Substitutions in a Minibinder Directed at an EthD Family Reductase

The target is an EthD family reductase from Sphingomonas, with the sequence MITVTITYPNVEGATFDWGYYQRVHLPMVGQKLSPFGLTMASVFRGVDTAGGGKPQFIAMCLLTFADEQSGRNAMESEGAGELGKDVAKFTNIQPVVQFNKPID

The starting design is an 86-residue minibinder: MSEISVEKFREIFDKIVKELKKILKEKGVEASDNDIQIQIYVPPKNKPFWMFIFNIYKDDKVILKAFVLIDKKGKVHKPKIYINLN

Folding the sequences together gives this model.
Amino acid sequence: MITVTITYPNVEGATFDWGYYQRVHLPMVGQKLSPFGLTMASVFRGVDTAGGGKPQFIAMCLLTFADEQSGRNAMESEGAGELGKDVAKFTNIQPVVQFNKPID
Amino acid sequence: MSEISVEKFREIFDKIVKELKKILKEKGVEASDNDIQIQIYVPPKNKPFWMFIFNIYKDDKVILKAFVLIDKKGKVHKPKIYINLN
Repeated sequence: MITVTITYPNVEGATFDWGYYQRVHLPMVGQKLSPFGLTMASVFRGVDTAGGGKPQFIAMCLLTFADEQSGRNAMESEGAGELGKDVAKFTNIQPVVQFNKPID
Repeated sequence: MSEISVEKFREIFDKIVKELKKILKEKGVEASDNDIQIQIYVPPKNKPFWMFIFNIYKDDKVILKAFVLIDKKGKVHKPKIYINLN
């Protein structure tokens, strides 16, 4: 199993269209990446820090894949390229993409 | 091989969100799109359906959870909805 995290840093001047993200972008994520062993996609809205400050990330998406190669193939796919181009439709933030494995 | 288009999934998402908001409004609760979190499960091999999980939050607690099964033809099965307003 591998989890790809896509984080949207809360940079100065950041804008983020939640309606588009959840209603338009997220369905495309599921549809485009499912052929590559995507098992789950979850999205999260940043609220604050434990100290009560502004969130470091406005949004986070967790994509879980059956294995590492599946996740890497998915992120290199034509569908991921289309998803990347769609980012400008809902945010001016450059997302950070990270590959993560379970601790074990 | 996806028989369900992106546009069809978008239509399904919108319809489900509308239905869930209506259910909550009938119970005296207003929810916005910002209160909703969606999970997509692509079942492992041999399962003929997608599962979407919708969570609606109030005061950082899940007050409604809906499990929605969608088959490969795009048919939406009746949602299983769990509500906790306490």

Nothing here has been tested in an assay; all structures and all effects on binding are a model's predictions.

The first variant changes S to D at position 2, R to F at position 10 and D to N at position 33 of the starting design, which is the initial template (the best design so far). Binder S2 grazes target Q31, R10 lies against target V24 and P27 and hydrogen-bonds to the V24 backbone, and D33 forms a salt bridge with target R23. Were the binder to take on these substitutions, the predicted result would be a loss of binding. No reliable pose emerges, although removing the charge that pairs with target R23 may contribute.

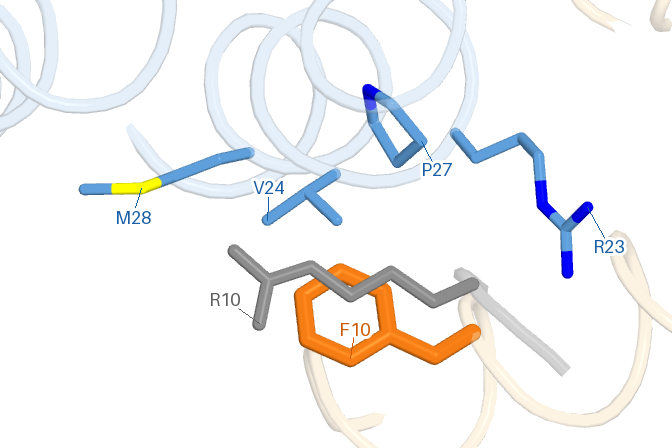
R to F at position 10 beside target R23, V24, P27 and M28, with the old side chain gray, the new one orange and target residues blue. Dashes in these pictures mark polar contacts in a single prediction; the description keeps to bonds found in a majority of the models.

The next variant changes K to D at position 18, in the binder's first helix, and N to K at position 34, in a loop. K18 has no lasting target contact, and N34 only brushes target W18 and R45. There is reason to expect that the pair makes binding much stronger. D18 forms a salt bridge with target R23, while K34 rests on target W18 and hydrogen-bonds to R45 through the backbone. Charge complementarity and packing against an aromatic ring could both help, and the variant becomes the template.

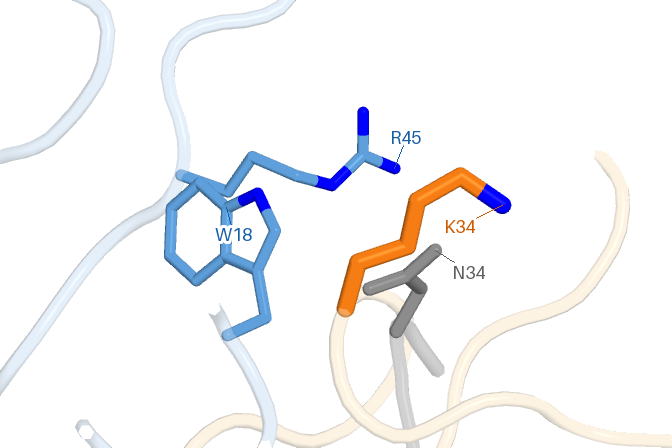
N to K at position 34, with target W18 and R45.

Another variant changes I to E at position 4, F to M at position 9 and D to G at position 33. I4 makes a backbone hydrogen bond to target Q31, F9 sits against target P27 and Q31, and D33 touches target W18 and G19 while pairing with R23. This binder is predicted to hold the target far more loosely. Its placement is uncertain, but giving up both an aromatic contact and a salt bridge is a plausible cause.

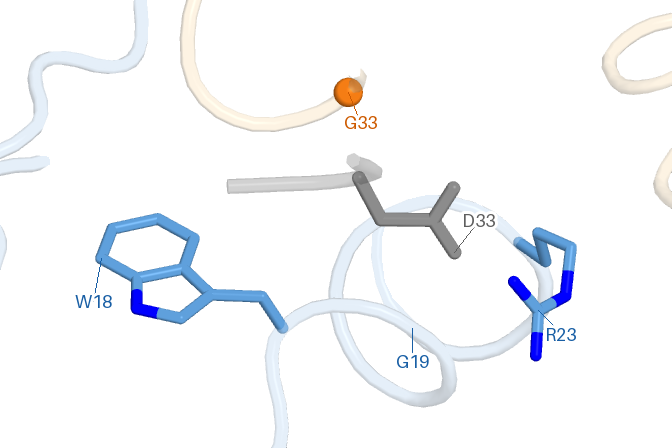
D to G at position 33, with target W18, G19 and R23.

A single substitution, D to S at position 14, replaces a helix residue that forms a salt bridge with target R23. Computed against the template, the outcome is positive for binding. S14 hydrogen-bonds to the same arginine. With binder D18 and D33 already serving it, a further carboxylate may be redundant, and a small neutral residue may relieve repulsion from D18 one turn away. S14 is carried forward.

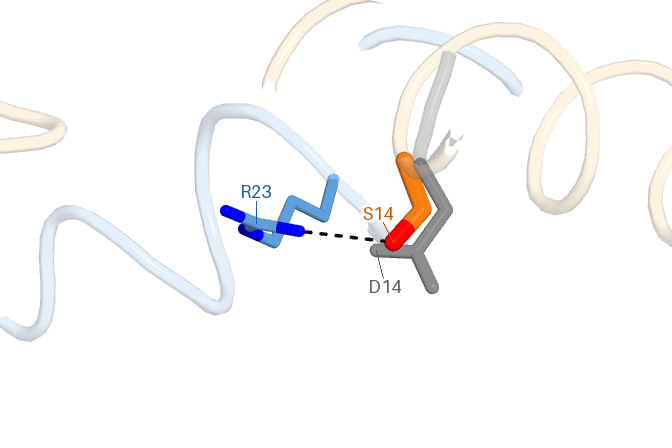
D to S at position 14, with target R23.

The following variant changes V to A at position 6, K to E at position 34 and W to Y at position 50. V6 packs against target M28 and Q31, K34 against target W18 and R45, and W50 against target G30 and S34. Adopting these would, by prediction, bring a large loss of binding. A6 no longer reaches M28, Y50 scarcely meets S34, and the salt bridge from binder D35 to target R45 disappears. Reduced packing probably contributes, and the glutamate forms no salt bridge with R45 to compensate.

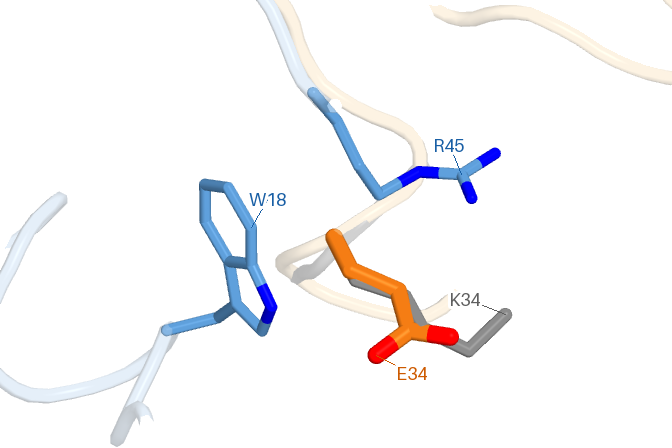
K to E at position 34, with target W18 and R45.

Next come V to P at position 6 and I to T at position 38. V6 contacts target M28 and Q31, while I38, in the binder's first strand, packs against target Q22 and L26 and pairs its backbone with V43. Binding is expected to be weaker. T38 keeps the pairing and the L26 contact and hydrogen-bonds to Q22, but P6 loses M28 and only skims Q31. The new polar bond apparently cannot offset the lost nonpolar surface.

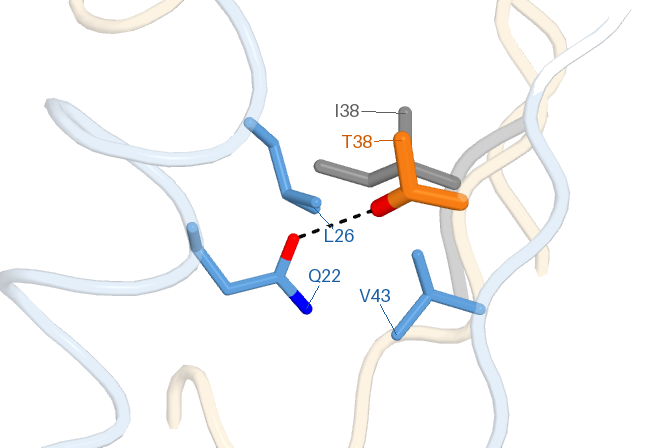
I to T at position 38, with target Q22, L26 and V43.

One variant combines D to Y at position 18, D to E at position 33 and K to F at position 34. Both aspartates form salt bridges with target R23, and K34 lies on target W18 and R45. The modelled binder grips the target far more loosely and has no dependable pose. Tyrosine cannot replace the charge of D18, and the longer glutamate may be misplaced, though neither effect is isolated.

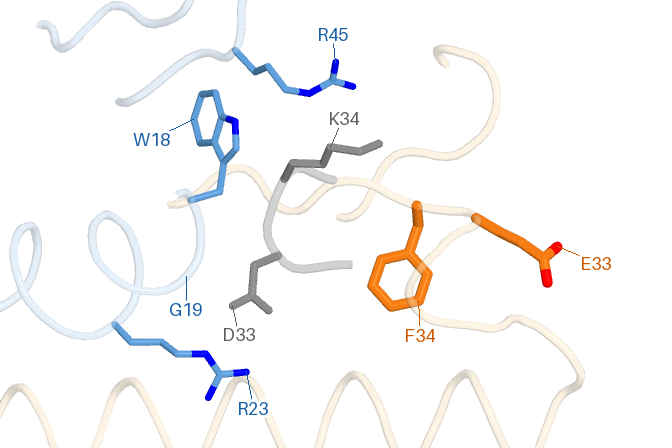
D to E at position 33 and K to F at position 34, overlaid on the template's pose, with target W18, G19, R23 and R45.

The substitution F to Y at position 9 adds a hydroxyl to a helix residue lying against target P27 and Q31. Relative to the template, the computed outcome is strongly negative. Y9 touches the same residues, so the contacts do not explain the result. The hydroxyl may be confined where it has no good partner.

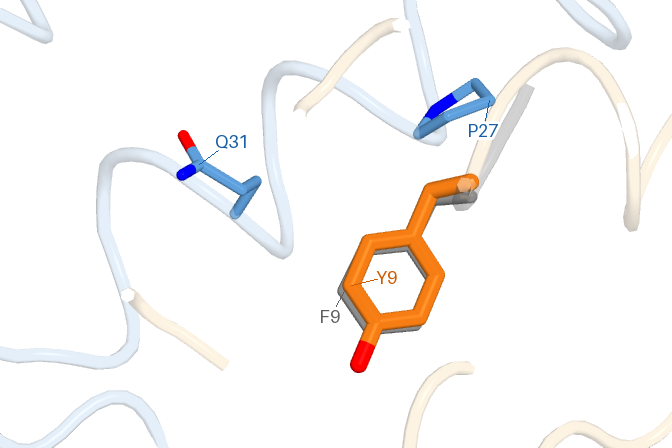
F to Y at position 9, with target P27 and Q31.

A further variant changes D to L at position 33, I to T at position 38 and W to N at position 50. These positions supply, respectively, a salt bridge to target R23, packing on target Q22 and L26, and packing on target G30 and S34. Were the binder to take on all three, predicted binding would fall sharply. L33 cannot form the salt bridge, T38 hydrogen-bonds to Q22 but loses L26 and its backbone pairing with target V43, and N50 makes no lasting contact. The interface seems to loosen at several points together.

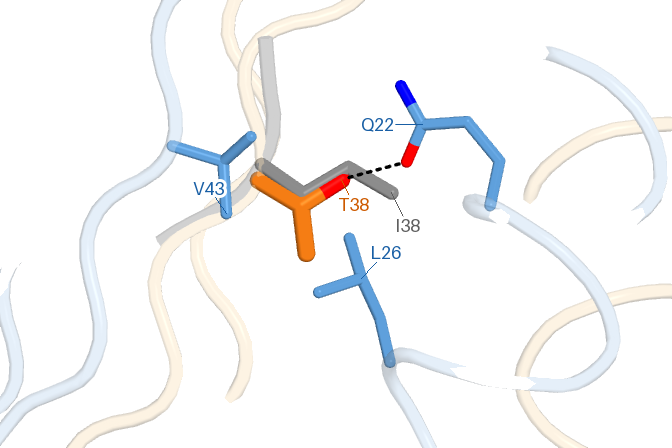
I to T at position 38, with target Q22, L26 and V43.

The next pair is R to S at position 10 and K to R at position 58. R10 covers target V24 and P27 and hydrogen-bonds to the V24 backbone, whereas K58, in the second strand, has no steady partner on the target. There is reason to expect weaker binding. S10 bonds to the backbone of target R23 instead, binder S14 loses its bond to R23, and R58 remains unengaged. The lost arginine packing may matter, but the substitutions are not separated.

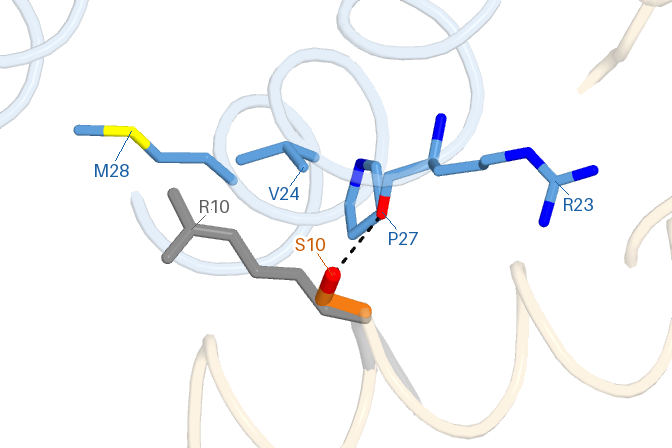
R to S at position 10, with target R23, V24, P27 and M28.

Tested alone, V to H at position 6 replaces the helix residue that rests on target M28 and Q31. The variant is predicted to bind much more loosely. H6 keeps M28 but not Q31, and binder R10 loses its contact with target P27 and its bond to V24. The larger, polar ring probably shifts the helix, suggesting that this site suits a compact, branched, nonpolar side chain.

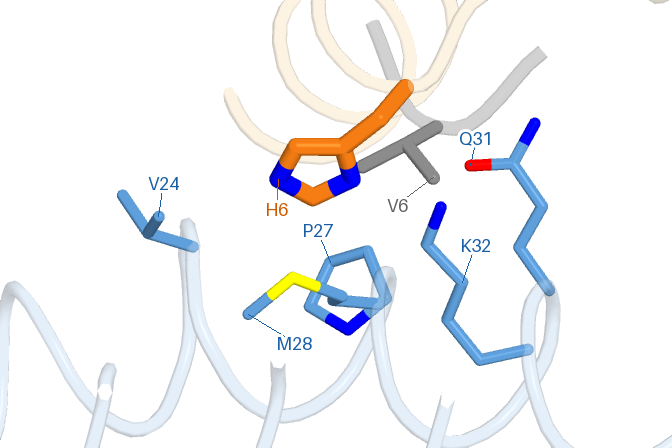
V to H at position 6, with target V24, P27, M28, Q31 and K32.

R to S at position 10 is then combined with I to L at position 36. R10 contacts target V24 and P27, and I36, in the first strand, makes a backbone hydrogen bond to target Q22. The computed outcome is unfavorable for binding. S10 again bonds to the target R23 backbone, and L36 keeps its bond and adds packing on Q22. However, binder D35 loses its salt bridge with target R45, which, with the missing arginine contacts, may outweigh that gain.

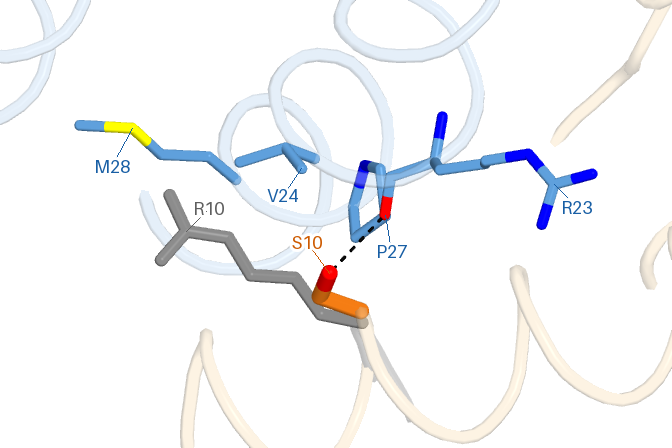
R to S at position 10, with target R23, V24, P27 and M28.

Another variant changes E to N at position 3, V to A at position 6 and Q to I at position 37. E3 lightly touches target Q31 and S34, V6 packs against target M28 and Q31, and Q37 skirts target S42, V43 and F44. Taking these on would produce a large predicted loss of binding. No trustworthy pose is available to explain it, though the result is consistent with the earlier replacements of V6.

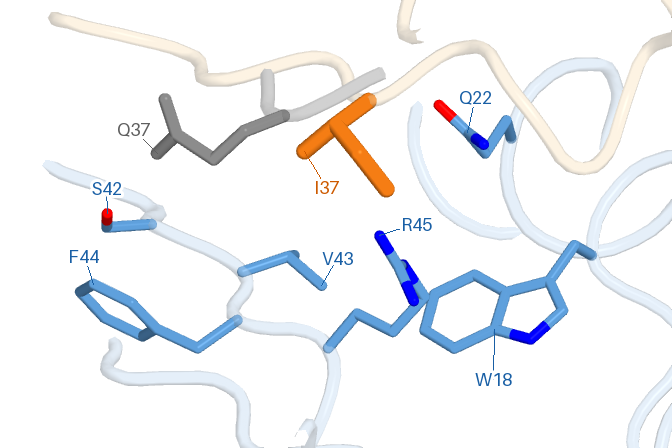
Q to I at position 37, with target W18, Q22, S42, V43, F44 and R45.

The following variant changes F to Y at position 13, S to A at position 14 and K to R at position 34. F13 rests on target P27, S14 hydrogen-bonds to target R23, and K34 lies against target W18 and R45. Much weaker binding is to be expected. Y13 adds contacts with target Q22 and R23, but A14 hardly reaches R23, and R34 places its positive charge near target R45, which loses its salt bridge to binder D35. Repulsion may contribute, as may binder F9 and V17 losing some of their packing.

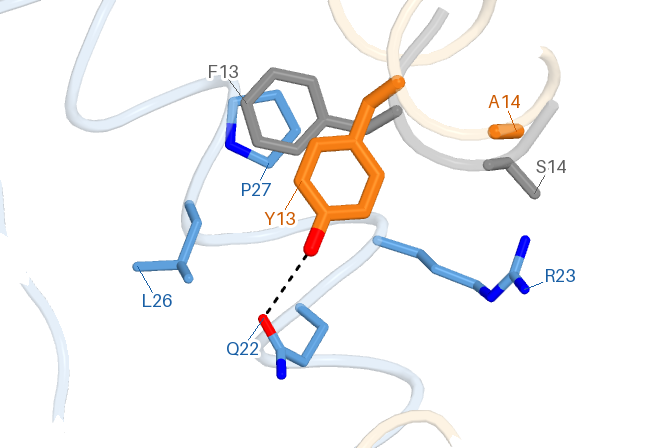
F to Y at position 13 and S to A at position 14, with target Q22, R23, L26 and P27.

The substitution Q to E at position 39 alters a strand residue that packs against target S42. In the model, this variant binds about as tightly as the template. E39 only grazes target A41 and S42, while binder Q37 gains a hydrogen bond to S42. The neighbor may compensate, or the side chain may matter little; the template keeps Q39.

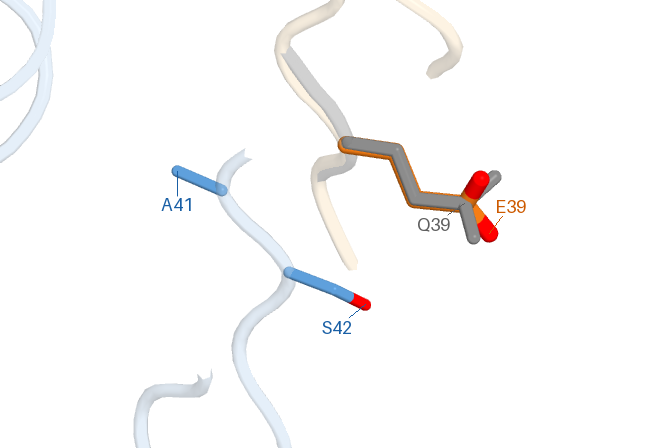
Q to E at position 39, with target A41 and S42.

Next are I to T at position 4, F to V at position 9 and S to Y at position 14. I4 bonds through its backbone to target Q31, F9 meets target P27 and Q31, and S14 bonds to target R23. Computed against the template, the outcome is strongly negative, and the binder cannot be placed with confidence. Valine may leave a gap, and tyrosine may crowd R23.

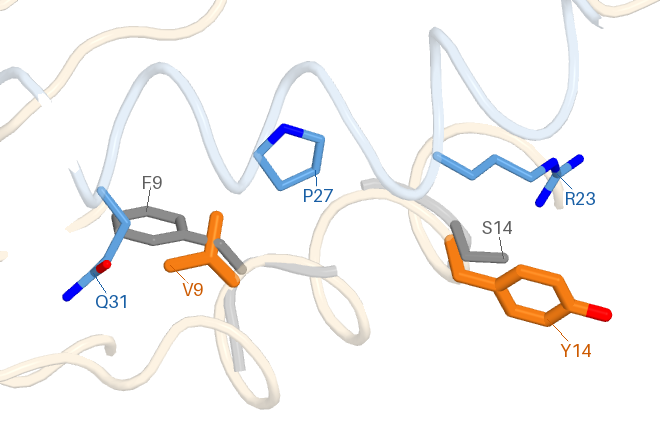
F to V at position 9 and S to Y at position 14, with target R23, P27 and Q31.

E to N at position 3 is also paired with I to L at position 36. E3 brushes target Q31 and S34, and I36 bonds through its backbone to target Q22. Were the binder to adopt both, predicted binding would decline. N3 has no steady contact, and L36 adds packing on Q22. As in the other leucine variant, binder D35 loses its salt bridge with target R45, hinting that leucine disturbs the adjacent loop.

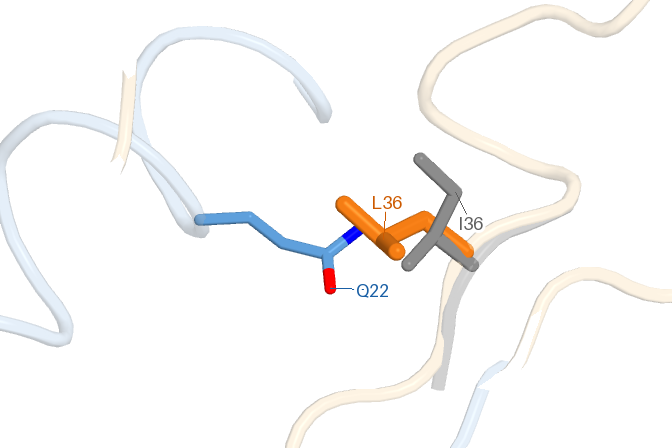
I to L at position 36, with target Q22.

A further variant changes R to S at position 10, F to M at position 13 and D to G at position 60. R10 contacts target V24 and P27, F13 rests on P27, and D60, in a loop, just touches target V47. There is reason to expect stronger binding. S10 bonds to the target R23 backbone, M13 retains P27, and G60 has no lasting contact. Binder Q37 gains a bond to target S42 and binder I40 shifts its packing from target A41 to L26, while S14 loses its bond to R23. Since the other S10 variants fare worse, flexible methionine or the glycine may allow a better fit, but neither is isolated. All three substitutions are kept.

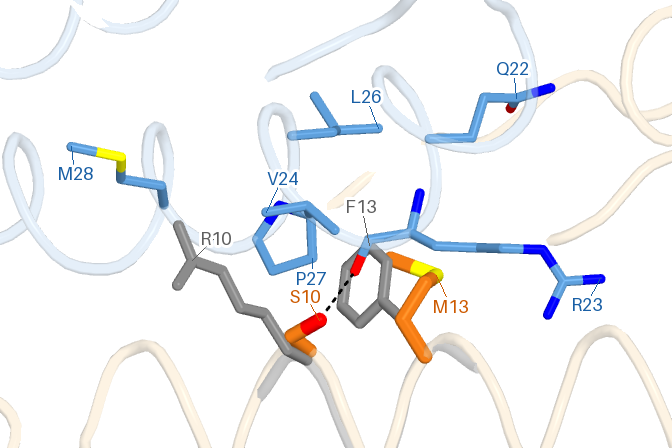
R to S at position 10 and F to M at position 13, with target Q22, R23, V24, L26, P27 and M28.

This last variant, carrying S10, M13, S14, D18, K34 and G60, is the best overall, with a confidently modelled interface and far better predicted binding than the start. Its sequence is MSEISVEKFSEIMSKIVDELKKILKEKGVEASDKDIQIQIYVPPKNKPFWMFIFNIYKDGKVILKAFVLIDKKGKVHKPKIYINLN

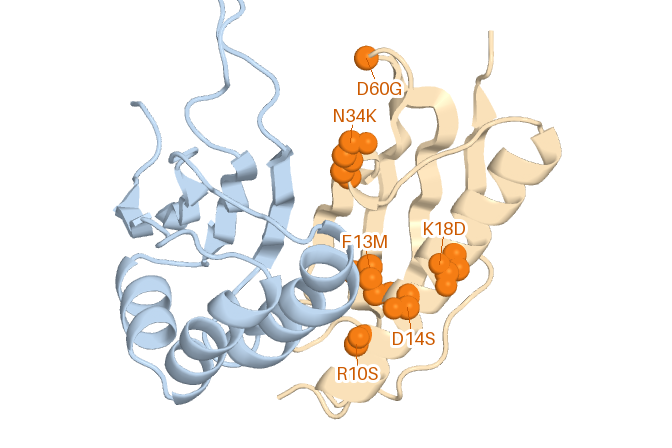
The final complex, with the target pale blue, the binder pale orange and side chains that differ from the start as orange spheres.

For this target, the predictions favor nonpolar cover along its helical face: valine at binder position 6 for target M28 and Q31, phenylalanine at 9 beside Q31, methionine at 13 on P27, and tryptophan at 50 over G30 and S34. The binder's first strand and adjoining loop should pair their backbone with target T39, A41 and V43, with binder I38 and I40 covering target L26. Target R23 is best served by aspartates at binder positions 18 and 33, with a small neutral serine at 14. Lysine at binder position 34 suits target W18, while binder D35 pairs with target R45.

The predictions argue most directly against histidine at binder position 6 and tyrosine at 9. On evidence from combined substitutions, they also discourage shrinking positions 6, 9, 38 or 50, removing the aspartates facing target R23, and placing leucine at 36 or arginine at 34.